Researcher: The target is a MarR family transcriptional regulator from the TACK group.

Target sequence: MFRPVHASILDAIVAHPEGISVNKLAKELRGKVSRSVLLREMRKMREMGLITIGEDERHKQRRIVSPRKEIVEAIKDFGELEIKNLDEAVRLVKNMFHAYAEARKKVKNKLILEYMKHRMKARFSAILEVIK

Starting minibinder: MKIDVPDFPTDILVFGLRLLRRMFRRDDGLSERKRRRLKRFAEKAFDVALDVYDKFEKEEEKE

Modeller: All structures and binding outcomes here are computational predictions, and none has been measured.

Researcher: What does Y53L/E61W do in the binder's second helix?

Modeller: Predicted binding is essentially unchanged, so the start remains the reference. L53 keeps the tyrosine's contact with the target's Y100 but loses A101 and R104. E61 only grazed R104, and W61 finds no stable partner. Throughout, residues numbered above 63 are the target's.

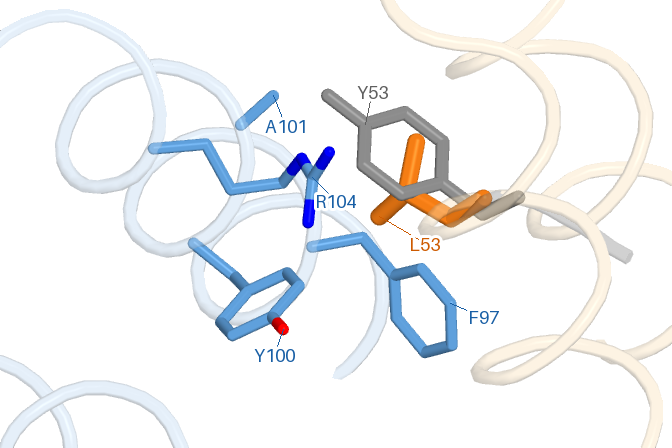
Y53L beside Y100, A101 and R104, with the old side chain gray, the new orange and target residues blue. Throughout, dashed lines are the polar contacts of just the one model drawn; a bond that most other predictions lack is treated as absent in the text.

Researcher: And L20Y/K39S?

Modeller: It is expected to reduce affinity. L20, in the first helix, brushed L128, while K39 lay against L128 and formed a salt bridge with E129. The mutant cannot be placed reliably, so its contacts are unknown.

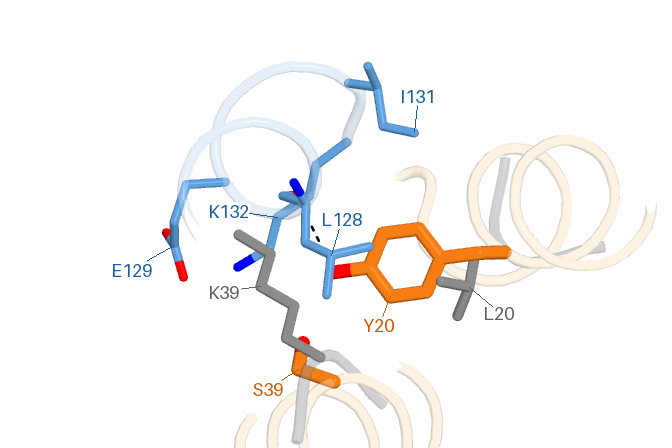
L20Y/K39S near L128, E129 and K132.

Researcher: What about L13D/F46W?

Modeller: A large predicted loss, again without a dependable pose. L13 touched V93 and F97, and F46 nestled among F97, M120, K121 and F124. Burying a charge or enlarging the ring could each disrupt this greasy patch.

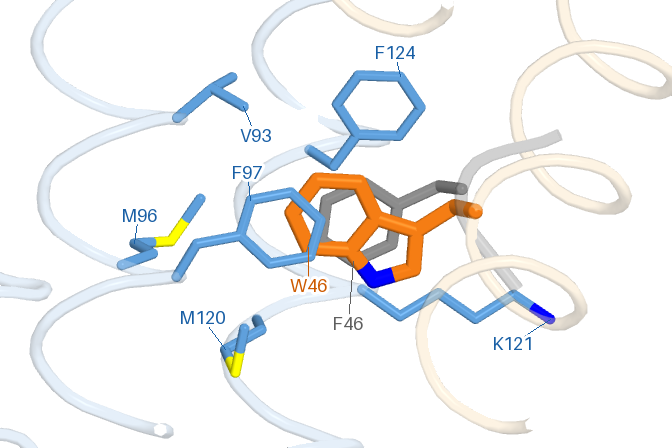
F46W among F97, M120, K121 and F124.

Researcher: How does D47N/E61Q fare?

Modeller: It is computed to be neutral. N47 still rests against K121 without the aspartate's salt bridge, and Q61 skims R104 as the glutamate did. That bridge seems dispensable here.

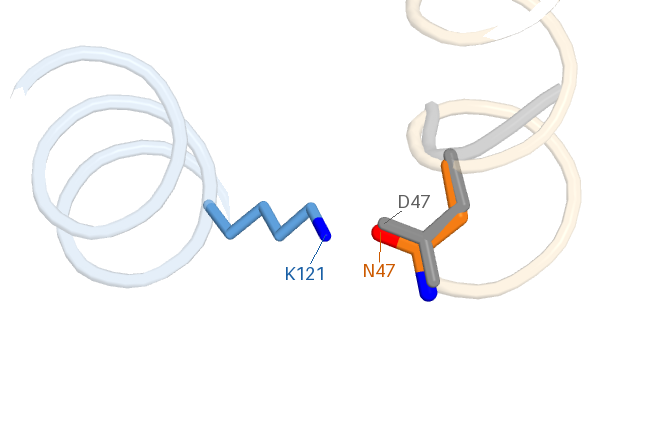
D47N beside K121.

Researcher: What happens with F46Y/E57D?

Modeller: Binding is predicted to diminish. The mutant adds a hydroxyl to the ring facing F97 and F124 and shortens the side chain that met R104. Its placement is too uncertain to reveal which matters.

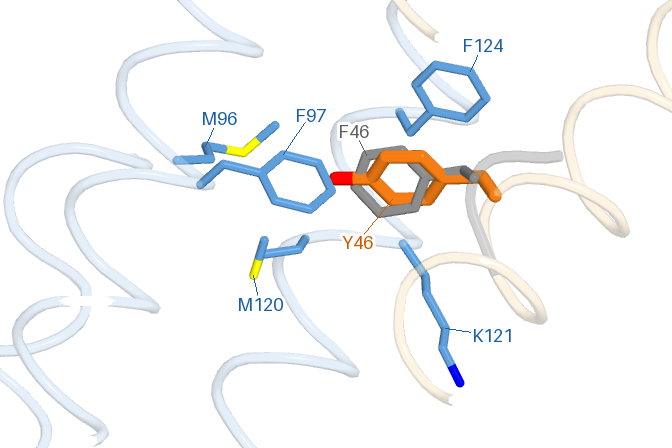
F46Y near F97, M120 and F124.

Researcher: And K39V/K58D?

Modeller: This is expected to enhance affinity, and it becomes the reference. V39 gives up the E129 salt bridge but touches L128 and K132. K58 barely reached R104, a like charge, whereas D58 forms a salt bridge with it, as E61 now does too. L17 also gains I127 and F24 gains I131. Better charge matching may help, though neither substitution is seen alone.

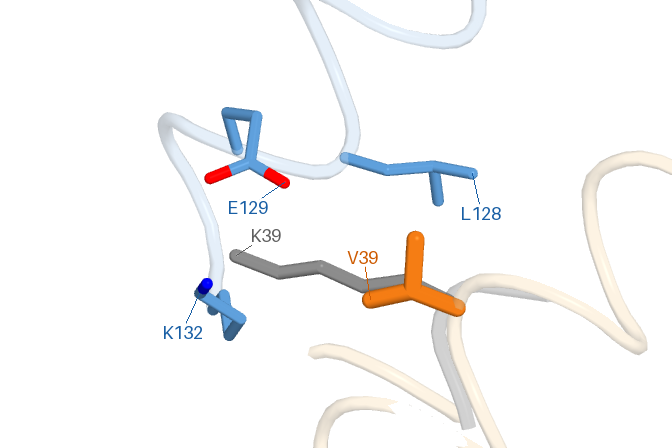
K39V beside L128, E129 and K132.

Researcher: What does L17K/D54M give?

Modeller: A steep predicted loss, with a shifted pose. L17 lay on F124 and I127, but K17 moves to I131 and K132, hydrogen bonding to the I131 backbone. M54 touches Y100, A101 and R104, forfeiting the aspartate's hydrogen bond to Y100 and salt bridges to R104 and K117. Each residue seems mismatched to its original surroundings.

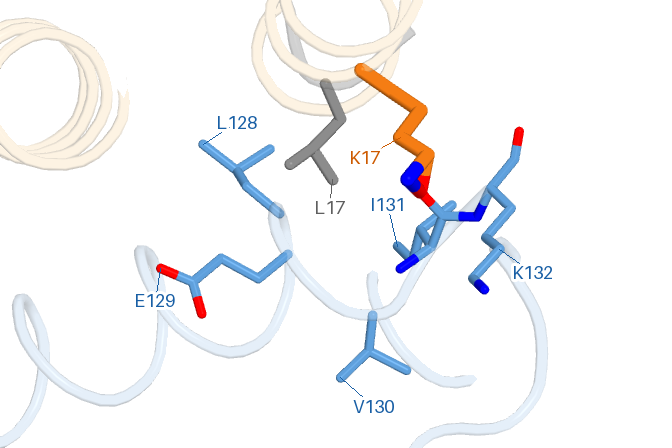
L17K near I131 and K132, with the old binder laid onto the new pose.

Researcher: What about R21Y/R35K?

Modeller: It is predicted to boost binding and takes over as the reference. Y21 keeps the arginine's partners, L86 and I131, and position 35 stays against K132. L17 trades F124 for L86, A89 and I131. An aromatic ring plausibly suits these nonpolar neighbors better than a charge.

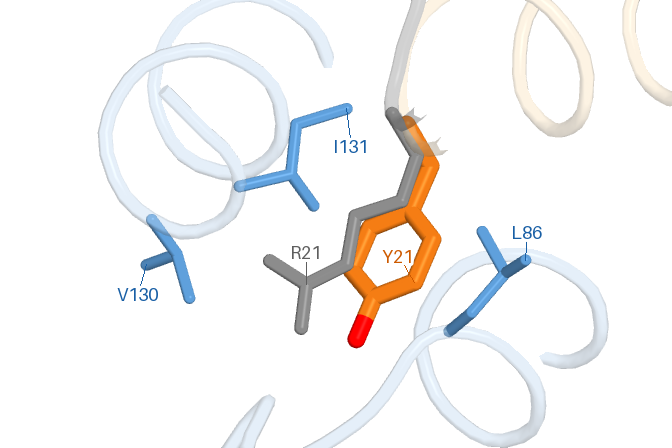
R21Y beside L86 and I131.

Researcher: And R36D/E43L?

Modeller: Expected affinity hardly moves, so the reference stays. D36 turns a like-charge encounter with K132 into a salt bridge. L43 exchanges a hydrogen bond to S125 for packing against K121, S125 and L128. The effects may cancel, or both may be small.

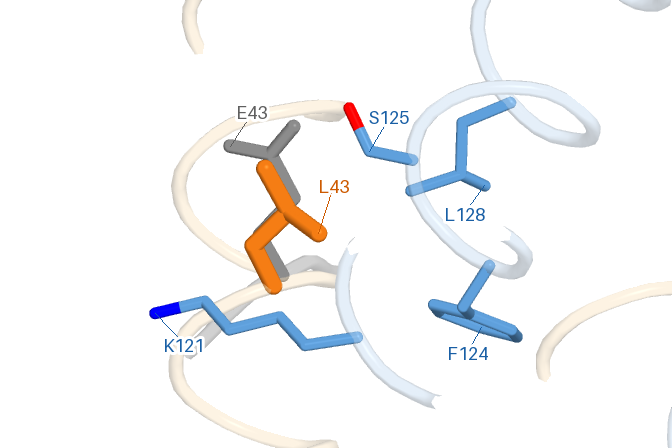
E43L near K121, S125 and L128.

Researcher: How does T10V/E57F compare?

Modeller: A predicted gain, making this the new reference. V10 keeps K94 and adds F97. E57 touched only R104, while F57 spreads across A101, R104 and K105. Elsewhere, D4 pairs with K105, A49 meets F97 and L50 reaches Y100. Broader nonpolar coverage of this target helix is a likely reason.

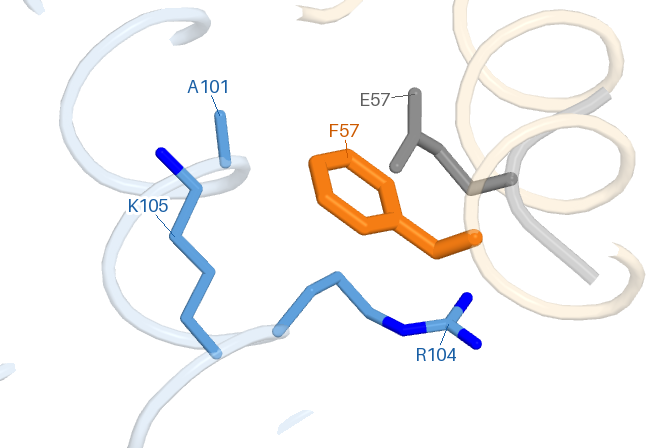
F57, replacing glutamate, against A101, R104 and K105.

Researcher: What about L13R/F24M?

Modeller: It is computed to be strongly unfavorable. R13 retains F97 and reaches V93, but brings a charge onto hydrophobic surface. M24 keeps K132 and loses the phenylalanine's contact with I131. Either could be costly.

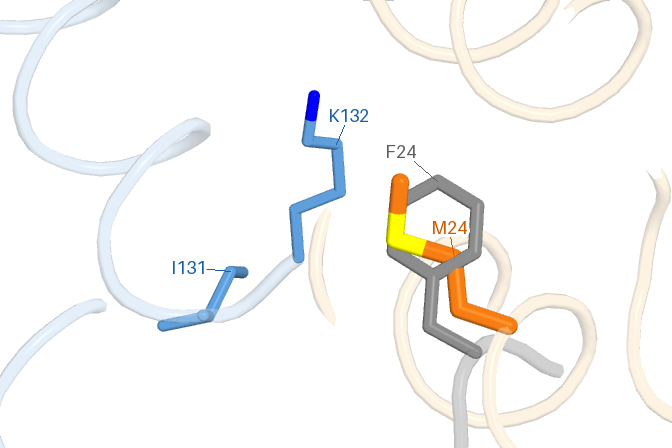
F24M beside I131 and K132.

Researcher: And Y21H/L50F?

Modeller: Expected affinity falls sharply. H21 holds L86 but releases I131. F50 retains the leucine's contacts with F97, Y100, K117 and M120 but loses K121. A49 also leaves F97, and D4 and F57 leave K105, suggesting a disturbed fit.

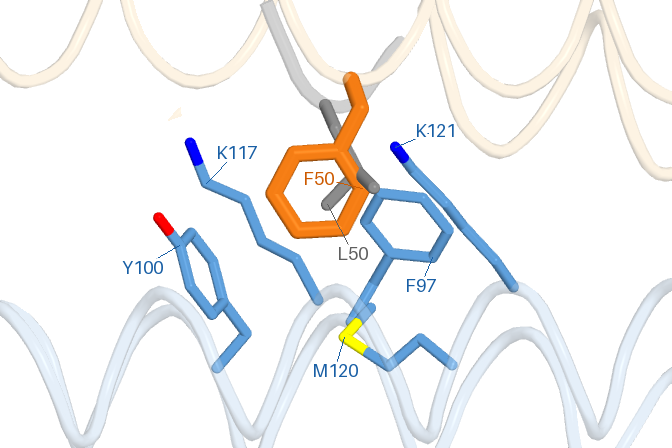
L50F among F97, Y100, K117, M120 and K121.

Researcher: What does E32I/K35Y do?

Modeller: It is predicted to diminish binding. E32 only brushed K132, and I32 has no lasting contact. Y35 rests on K132 as the lysine did, while V39 loses L128. These small shifts do not clearly explain the result.

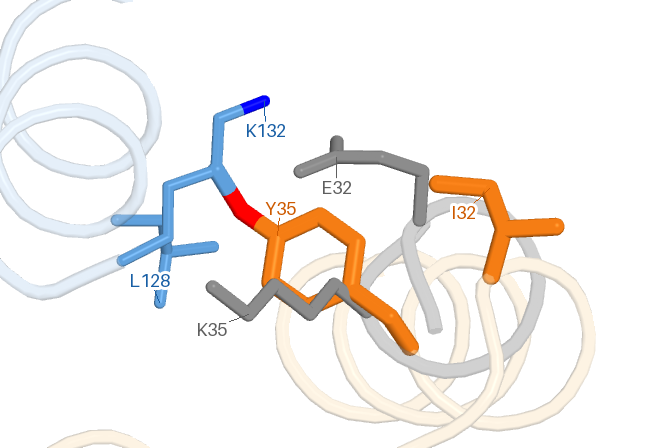
E32I/K35Y near L128 and K132.

Researcher: How about L50F/Y53F?

Modeller: A predicted loss. F53 keeps the tyrosine's partners, F97, Y100 and A101, while F50 again lacks K121. D51 replaces D54 in pairing with K117. Both F50 mutants lose the contact between A49 and F97, hinting that the ring is too bulky.

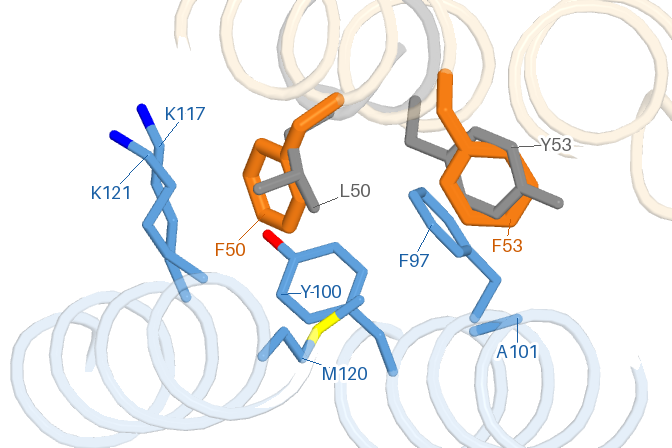
L50F/Y53F near F97, Y100, A101 and K117.

Researcher: And R18V/Y21A?

Modeller: This is expected to reduce affinity. Both smaller residues still touch L86, but V18 loses V90 and the arginine's salt bridge to D87, and A21 loses I131. Reach probably matters here.

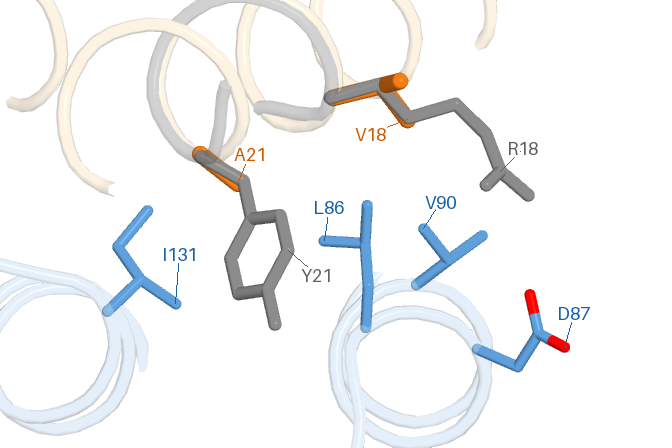
R18V/Y21A near L86, D87, V90 and I131.

Researcher: What happens with E43Q/F46Y?

Modeller: Predicted binding drops steeply. Q43 keeps the hydrogen bond to S125 and adds bonds to the K121 and S125 backbone. Y46 preserves the phenylalanine's packing and bonds to the M120 backbone, but the D4–K105 and D47–K121 salt bridges disappear. Both Y46 mutants fare poorly, so the hydroxyl may fit badly despite its hydrogen bond.

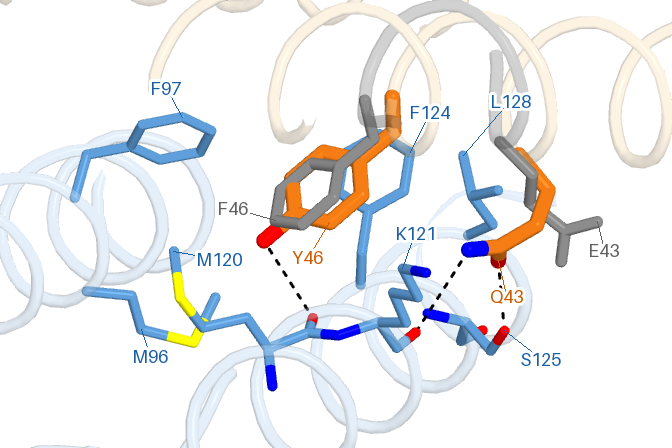
E43Q/F46Y near M120, K121, F124 and S125.

Researcher: What about F24K/R25H?

Modeller: It is computed to be unfavorable. K24 loses I131 and sits against K132, a like charge, while L17 slips from L86 and A89 toward F124. Neither residue at 25 engages the target consistently, which points tentatively to position 24.

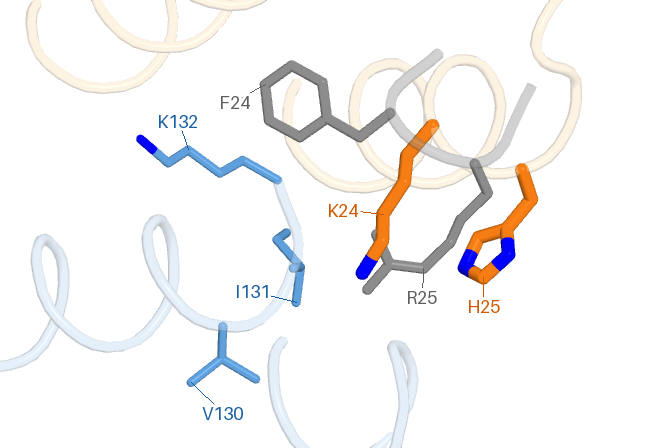
F24K/R25H near I131 and K132.

Researcher: And F24Q/A49Y?

Modeller: A large predicted loss. Q24 keeps K132 but, like methionine and lysine, misses I131. Y49 touches F97 as the alanine did, yet L50 loses Y100 and F57 loses K105, perhaps because the ring props the helix away.

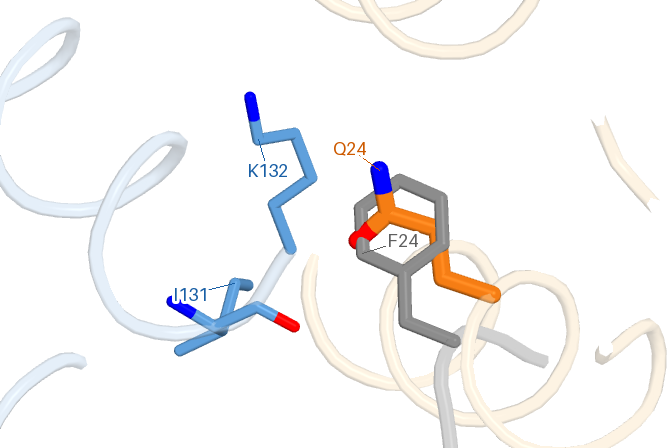
F24Q beside I131 and K132.

Researcher: How does V10F/E61G fare?

Modeller: It is expected to reduce affinity greatly. F10 keeps the valine's partners, K94 and F97, but V14 loses K94 and R18 loses V90, suggesting crowding. G61 drops the R104 salt bridge and may loosen the helix.

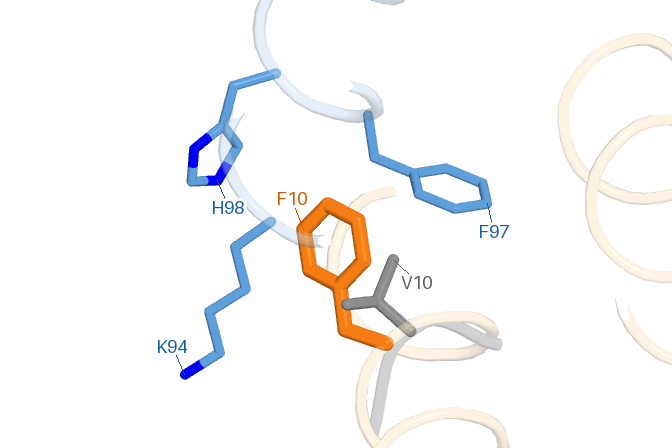
V10F beside K94 and F97.

Researcher: Which design comes out best overall?

Modeller: The reference carrying T10V/R21Y/R35K/K39V/E57F/K58D, with a confidently modelled interface and a large predicted gain over the start.

Final sequence: MKIDVPDFPVDILVFGLRLLYRMFRRDDGLSERKKRRLVRFAEKAFDVALDVYDKFFDEEEKE

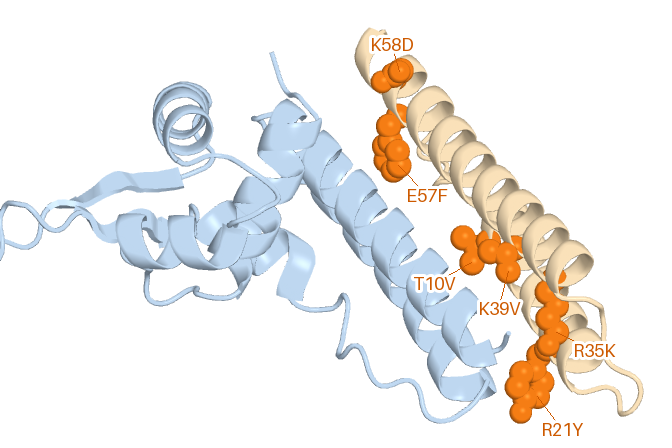
The final complex, with the target pale blue, the binder pale orange and side chains differing from the start as orange spheres.

Researcher: What does this target want from a binder?

Modeller: The predictions favor a closely fitted hydrophobic center, though paired substitutions leave individual contributions uncertain. On the binder, that means compact V10 and A49 and nonpolar L13 against the target's F97, F46 between F97 and F124, and L50 beside Y100 and M120. Toward one end, L17, Y21 and F24 cover the target's L86, I127 and I131, while R18 reaches D87 and V39 meets L128. Toward the other, they favor aromatic F57 over A101 and K105, and acidic residues at 54, 58 and 61 around R104, with D54 also engaging Y100 and K117. Positions 36, 43, 47 and 53 look more tolerant.

They disfavor charges at 13 and 17, extra bulk at 10, 46, 49 and 50, and replacements at 21 or 24 that let go of I131.